# Designing a minibinder against a Eubacteriales recombinase family protein

An exposed protein strand poses two chemical problems. Its backbone needs hydrogen-bond partners to replace water, and the side chains around it need neighbors of matching shape and polarity. This site, on a recombinase family protein from Eubacteriales, combines such a strand with nearby helices and loops.

Target sequence: MHQEPKAWIYCRIDAPEDVQGMLKVQRKQLMDYAEQMGFQLKGSSTDLAAGNSDVLPGWEYFLKTAPLQQVEVLLVHNLSQIHRDTCQALRILEQLQKMGIAVYSPLEGKLKFGFQRIIGRMEGIQ

Starting 88-residue minibinder: EEEEEIIEVNIDPENLEEVAEEFVDEEVKEYFKMILEFVKETRDKNGNIKKGKLRFIRRGNGSYEFILYFQVDPDTLYAPRLIIERVR

In silico complex, binder last:
């Protein structure tokens, strides 16, 4: 059985209000990208986040819903939409990959991040 | 068939900005800056940035990869890796 990859759209801005309509623009761009890539949209969620807020209901809704809808792809505008802190964004990217969720951005392509332990010494790296 | 451009640099606190200037592509520079921030947050118990090696690979299809290597004990390397795969 061949199926289009199941995708989720997530948008976030670092503001208490979306006075400039940025979430609508980001959502449209990601919807167009999903159509171009042949992804089956299963849902979307958004967040308004100021600073380093730990309360991201749209992100939490995505995390709870993704396994139930068998989501395989997360669409974001760029990596910073996942988290404002670069290190945390990369760690989240790794966590999503372990969940079987690939991350795509229309600006950046498919993003992967991970860690390896390599047996060897620095001098042996070619 | 596949073309690769490989750049390797040693990482220490004093050369991070100079390494960024080796990348002329602004998109690559932005990803390099993200990796540099990760490097700056990777500290030993004394608060010093660990010395290591960065390998940048640009492939013919437009994909690229950043690999950091840190020696964590005499026979083991820890290697964070960021891959950006170009799609259609």
């Amino acid at each position: 059985m061949h199926q289009e990859p199941k995708a989720w759209i997530y948008c976030r801005i670092d503001a208490p209000e979306d006075v400039q309509g940025m979430l609508k623009v980001q959502r449209k761009q990601l919807m167009d990208y999903a159509e171009q890539m042949g992804f089956q949209l299963k849902g979307s969620s958004t967040d308004l986040a100021a600073g380093n807020s730990d309360v991201l209901p749209g992100w939490e809704y995505f995390l709870k819903t993704a396994p139930l809808q068998q989501v395989e792809v997360l669409l974001v505008h760029n990596l910073s939409q996942i988290h404002r802190d670069t290190c945390q964004a990369l760690r989240i990217l790794e966590q999503l990959q372990k969940m079987g969720i690939a991350v795509y951005s229309p600006l950046e392509g498919k993003l992967k991040f991970g860690f390896q332990r390599i047996i060897g010494r620095m001098e042996g790296i070619q | 068939e596949e073309e690769e451009e490989i750049i390797e640099v040693n990482i220490d606190p004093e050369n991070l900005e100079e390494v960024a200037e080796e990348f002329v592509d602004e998109e690559v520079k932005e990803y390099f800056k993200m990796i540099l921030e990760f490097v700056k947050e990777t500290r030993d118990k004394n608060g010093n940035i660990k010395k290591g090696k960065l390998r940048f690979i640009r492939r013919g299809n437009g994909s690229y990869e950043f690999i950091l290597y840190f020696q964590v004990d005499p026979d083991t390397l820890y290697a964070p890796r960021l891959i950006i795969e170009r799609v259609r």

All structures here are models, and the effects on binding are estimates that no experiment has tested.

The binder's fourth strand pairs with the target from Lys110 to Ile118, while its second helix lies against target Thr86, Cys87 and Leu90. Each mutant is compared with the baseline, the leading design at that point.

## Phe38 to Trp

Changing Phe38 to Trp weakens predicted binding. From the binder's second helix, Phe38 touches target Cys87, Leu90, Phe113 and Phe115. Trp loses Phe113, suggesting that its larger ring fits this hydrophobic patch less well.

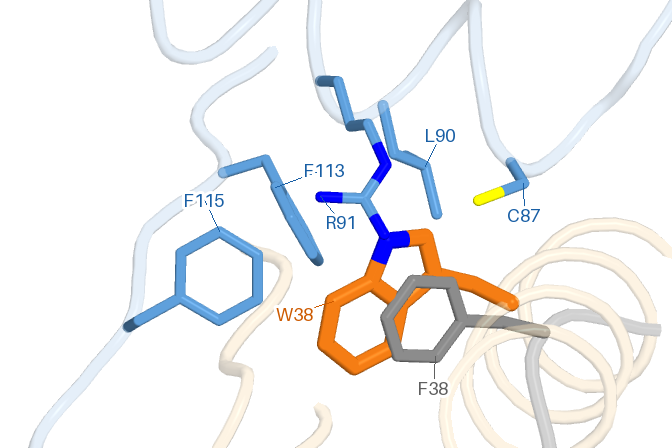
Phe38 to Trp near Leu90, Phe113 and Phe115, with the old side chain gray, the new one orange and target residues blue. Dashes in these pictures mark polar contacts in a single prediction; only those that persist from model to model count as bonds in the text.

## Gln71 to Lys

With Gln71 changed to Lys, predicted affinity falls sharply. This third-strand amide hydrogen-bonds to the backbone of target Gly120 and Met122, whereas the mutant has no reliable bound arrangement. Lys can donate hydrogen bonds but cannot accept them, which may be the problem.

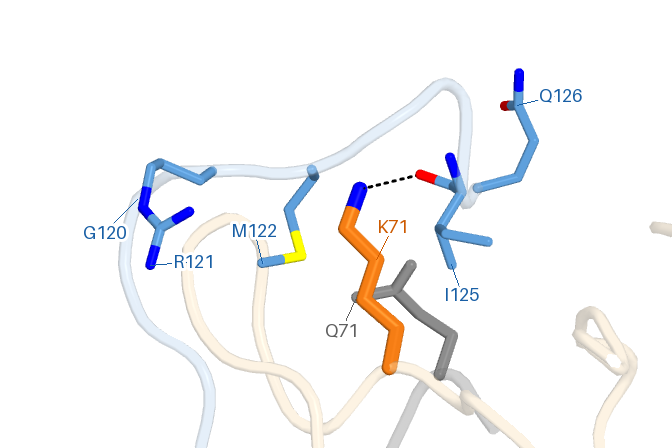
Gln71 to Lys beside target Gly120 and Met122.

## Leu77 to Ile

Leu77 to Ile is superior by the score and becomes the baseline. Both fourth-strand residues bond to the backbone of target Ile118 and touch Gly120, Arg121, Met122 and Ile125. Ile gives up packing against Ile118, and binder Thr76 and Pro80 also lose contacts. The contacts therefore do not explain the gain, although Ile's preference for strands could contribute.

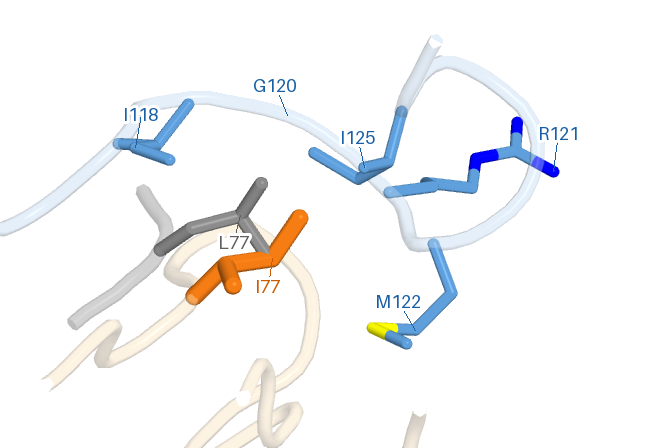
Leu77 to Ile among target Ile118, Met122 and Ile125.

## Ile84 to Gln

Predicted binding is much weaker when Ile84 becomes Gln. Ile84, in the pairing strand, rests against target Leu111. The mutant cannot be placed with confidence, perhaps because a polar amide makes a poor partner for leucine.

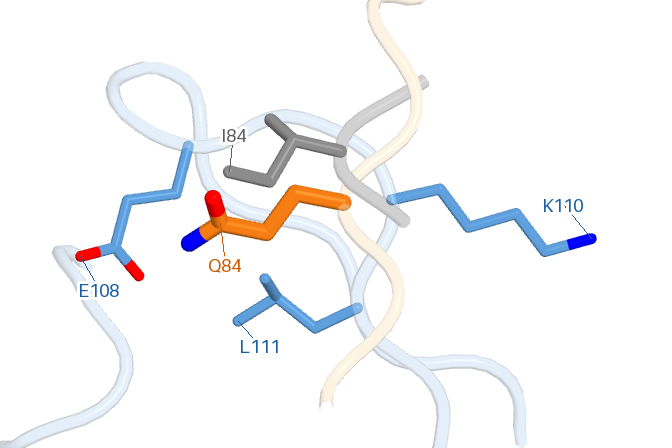
Ile84 to Gln near target Leu111.

## Ile84 to Ser

Ile84 to Ser is also far inferior by the score, and its placement is again uncertain. Small, polar Ser would leave target Leu111 less covered, so the two mutants together suggest a need for hydrophobic bulk.

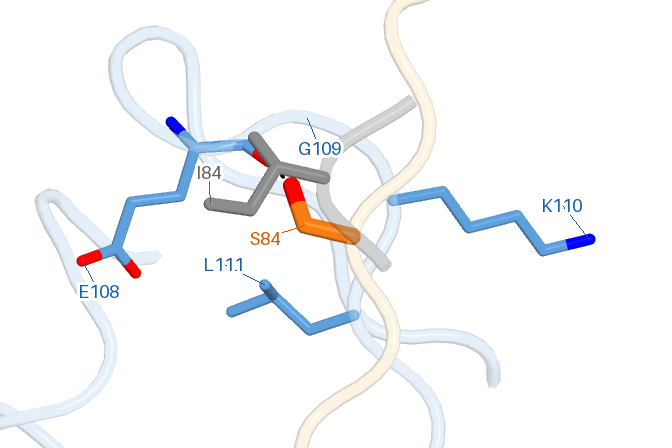
Ile84 to Ser near target Lys110 and Leu111.

## Ile83 to Val

Changing Ile83 to Val leaves predicted affinity about level, and Ile stays. Both residues pair with the backbone of target Lys112 and lie against that lysine, so the extra carbon appears dispensable.

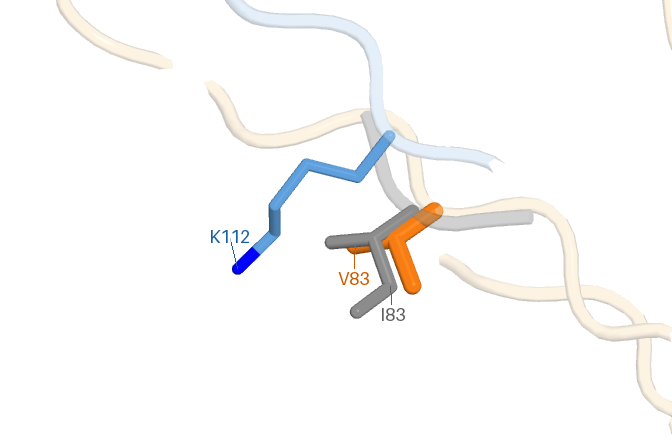
Ile83 to Val beside target Lys112.

## Ile84 to Leu

Ile84 to Leu scores about the same as the baseline and is not kept. Leu maintains contact with target Leu111 and also reaches Glu108. Hydrophobic character seems to matter more here than branching.

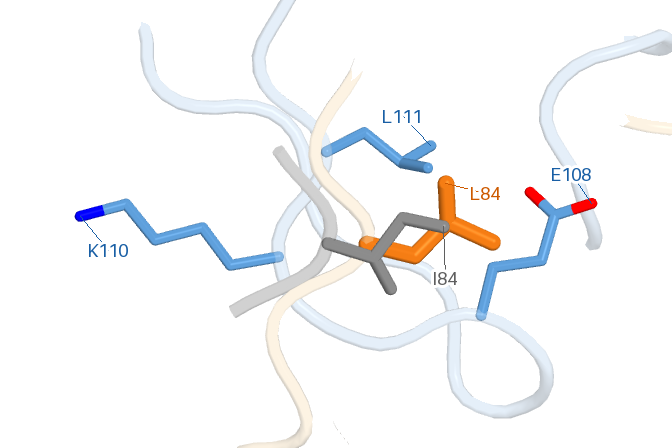
Ile84 to Leu near target Glu108 and Leu111.

## Arg55 to Pro

Predicted affinity drops steeply when Arg55 becomes Pro. From the second strand, Arg55 hydrogen-bonds to the backbone of target Gln126. The mutant yields no trustworthy complex. Pro cannot donate that bond and lacks a backbone NH, so it may also disrupt the binder's own sheet.

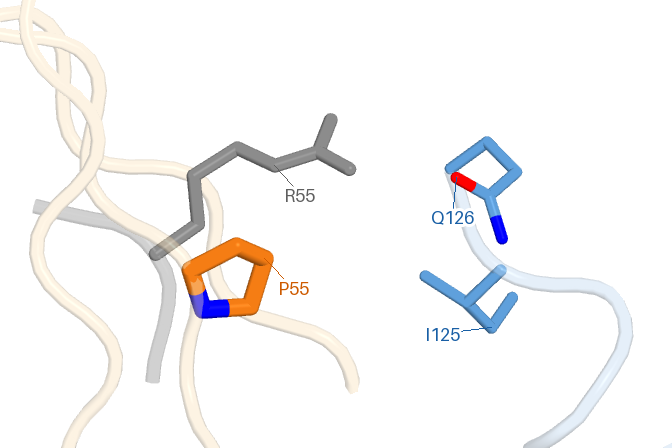
Arg55 to Pro, laid onto the earlier design's pose, near target Ile125 and Gln126.

## Ile77 to Val

Ile77 to Val is inferior by the score. The backbone bond to target Ile118 survives, but the shorter side chain loses Gly120 and Met122. Val also favors strands, so reach probably matters here too.

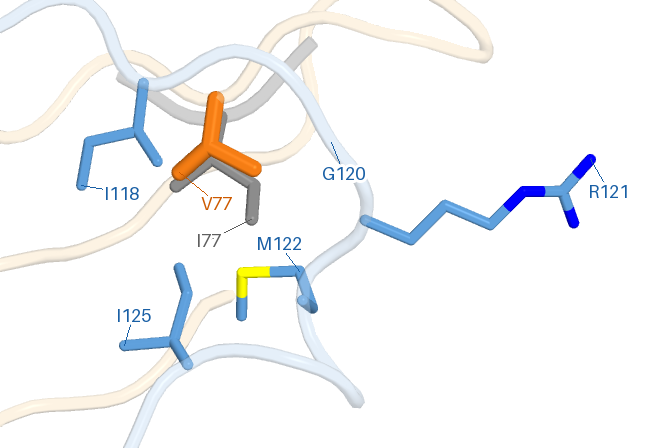
Ile77 to Val near target Gly120, Met122 and Ile125.

## Glu41 to Asn

Changing Glu41 to Asn lowers predicted affinity. In the second helix, Glu41 touches target Cys87 but sits near the like charge of Asp85. Asn removes that charge yet only grazes Cys87, and binder Glu37 now lies near Asp85. Lost packing may outweigh any electrostatic relief.

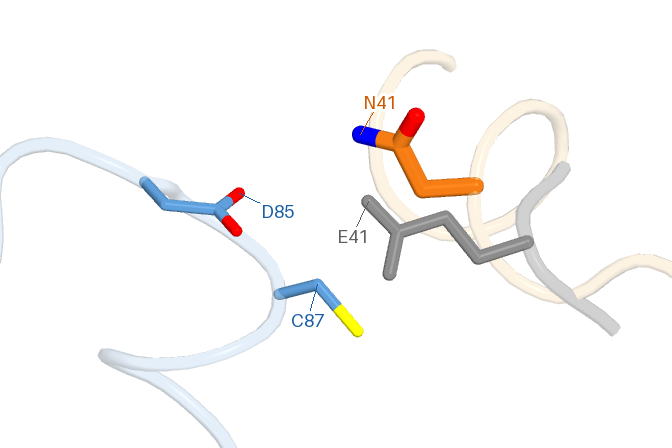
Glu41 to Asn near target Asp85 and Cys87.

## Leu82 to Ile

Leu82 to Ile gives far weaker predicted binding. Leu82 extends from the pairing strand to target Phe113, and the mutant has no dependable binding mode. Branching closer to the backbone may fit poorly here, even though the same swap helps at position 77.

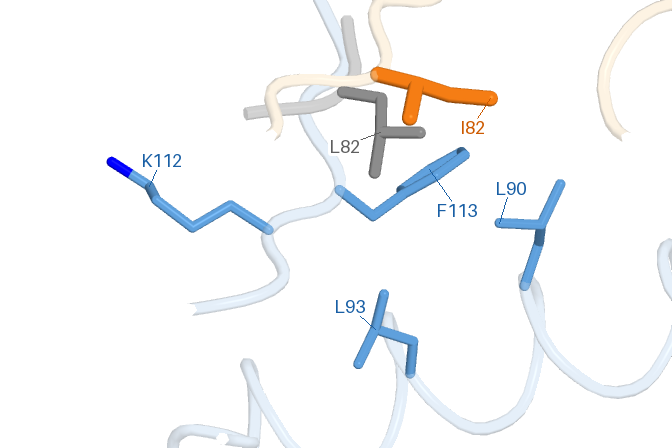
Leu82 to Ile near target Leu90, Leu93 and Phe113.

## Tyr31 to Asp

When Tyr31 becomes Asp, predicted affinity falls a long way. The ring, in the second helix, rests against target Glu108, whereas Asp makes no persistent contact. Losing that surface and placing a negative charge near a glutamate are both plausible costs.

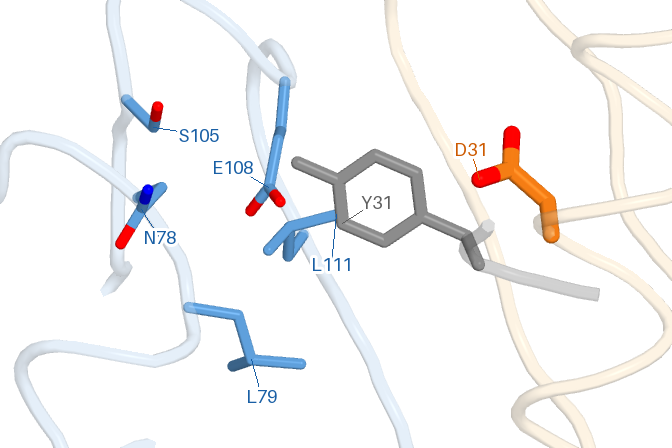
Tyr31 to Asp near target Glu108 and Leu111.

## Gly52 to Val

Gly52 to Val is far superior by the score and joins Ile77 in the baseline. Either second-strand residue only brushes target Met122. However, neighboring binder Lys51 now lies against Met122 and forms a salt bridge with target Glu123. Binder Pro80 regains Phe115, while Ile35 loses Phe113 and Ile77 loses Met122. The benefit may be indirect, with Val steadying the strand and positioning Lys51.

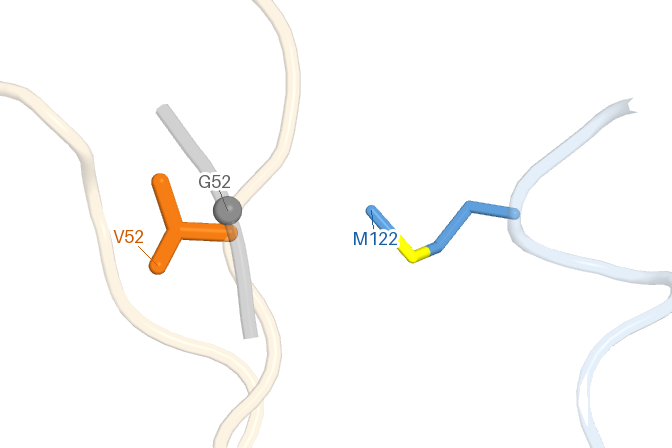
Gly52 to Val beside target Met122.

## Glu30 to Lys

Glu30 to Lys makes little difference to predicted binding and is not adopted. At this helix position Glu has no lasting target contact, while Lys forms a salt bridge with target Glu108. Binder Arg86 also gains a hydrogen bond, but losses at Glu37, Gln71 and Ile84 may offset these additions.

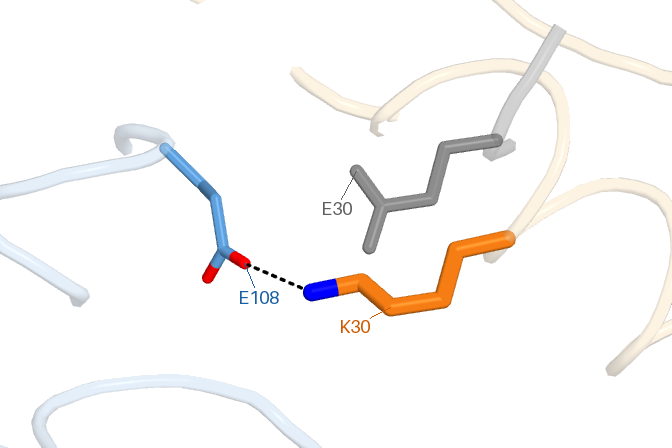
Glu30 to Lys beside target Glu108.

## Phe38 to Tyr

Predicted binding is weaker with Phe38 changed to Tyr. The ring keeps target Leu90, Phe113 and Phe115 but loses Cys87 and Arg91, which Phe touches in this baseline. As with Trp, a larger and more polar ring seems to suit the patch less well.

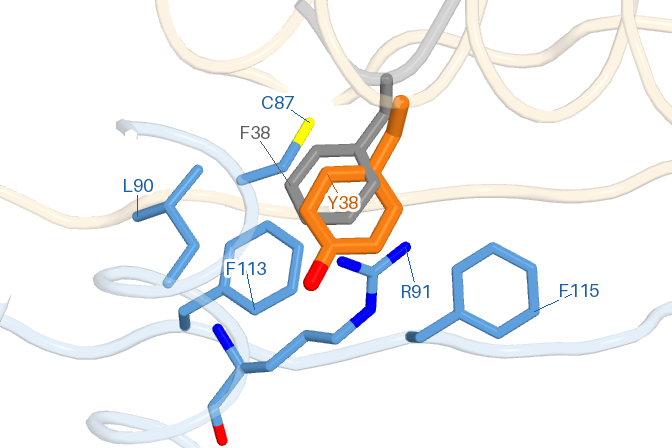
Phe38 to Tyr among target Cys87, Leu90, Arg91, Phe113 and Phe115.

## Glu37 to Asp

Glu37 to Asp reduces predicted affinity. Glu lies against target Thr86, while the shorter Asp only skims Thr86 and Cys87. Binder Lys53 and Gln71 each lose a contact too. With charge unchanged, reduced reach or Asp's poorer fit in helices is a likely cause.

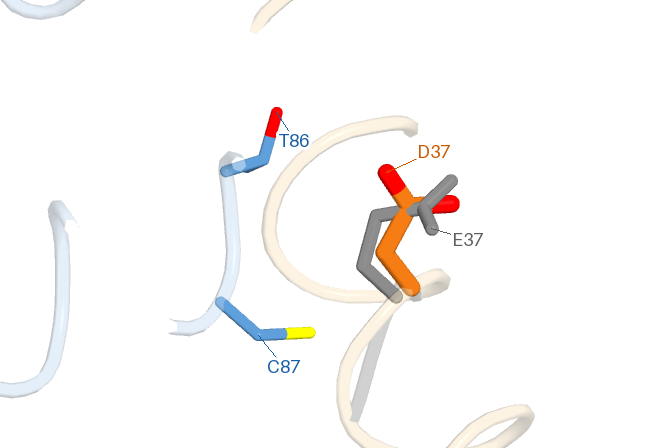
Glu37 to Asp near target Thr86 and Cys87.

## What this target wants from a binder

The best design carries Leu77 to Ile and Gly52 to Val. It is far superior to the start by the score, and its interface is modeled with confidence.

Final sequence: EEEEEIIEVNIDPENLEEVAEEFVDEEVKEYFKMILEFVKETRDKNGNIKKVKLRFIRRGNGSYEFILYFQVDPDTIYAPRLIIERVR

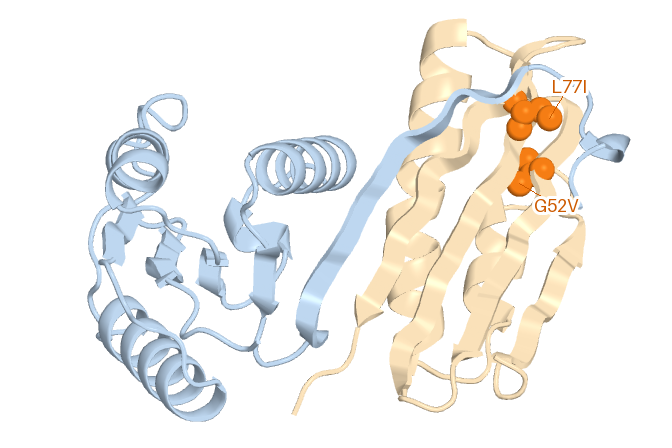
The final complex, with the target pale blue, the binder pale orange and the changed side chains Val52 and Ile77 as orange spheres.

The predictions favor a binder strand that pairs through positions 77, 79, 81, 83 and 85 with target Ile118, Gln116, Gly114, Lys112 and Lys110. Along it, they prefer Ile at 77 and Leu at 82, and accept Ile or Val at 83 and Ile or Leu at 84.

In the binder's helix, they favor Phe38 against the hydrophobic patch, the long side chains of Glu37 and Glu41, and Tyr over Asp at 31. Near the target's C-terminus, they favor Gln71 and Arg55 as partners for its backbone, and Val52 beside the Lys51 that reaches target Glu123.

The changes to avoid, by these predictions, are polar residues at 84, larger rings at 38, shorter side chains at 37, 41 and 77, Ile at 82, Lys at 71, Asp at 31 and Pro at 55.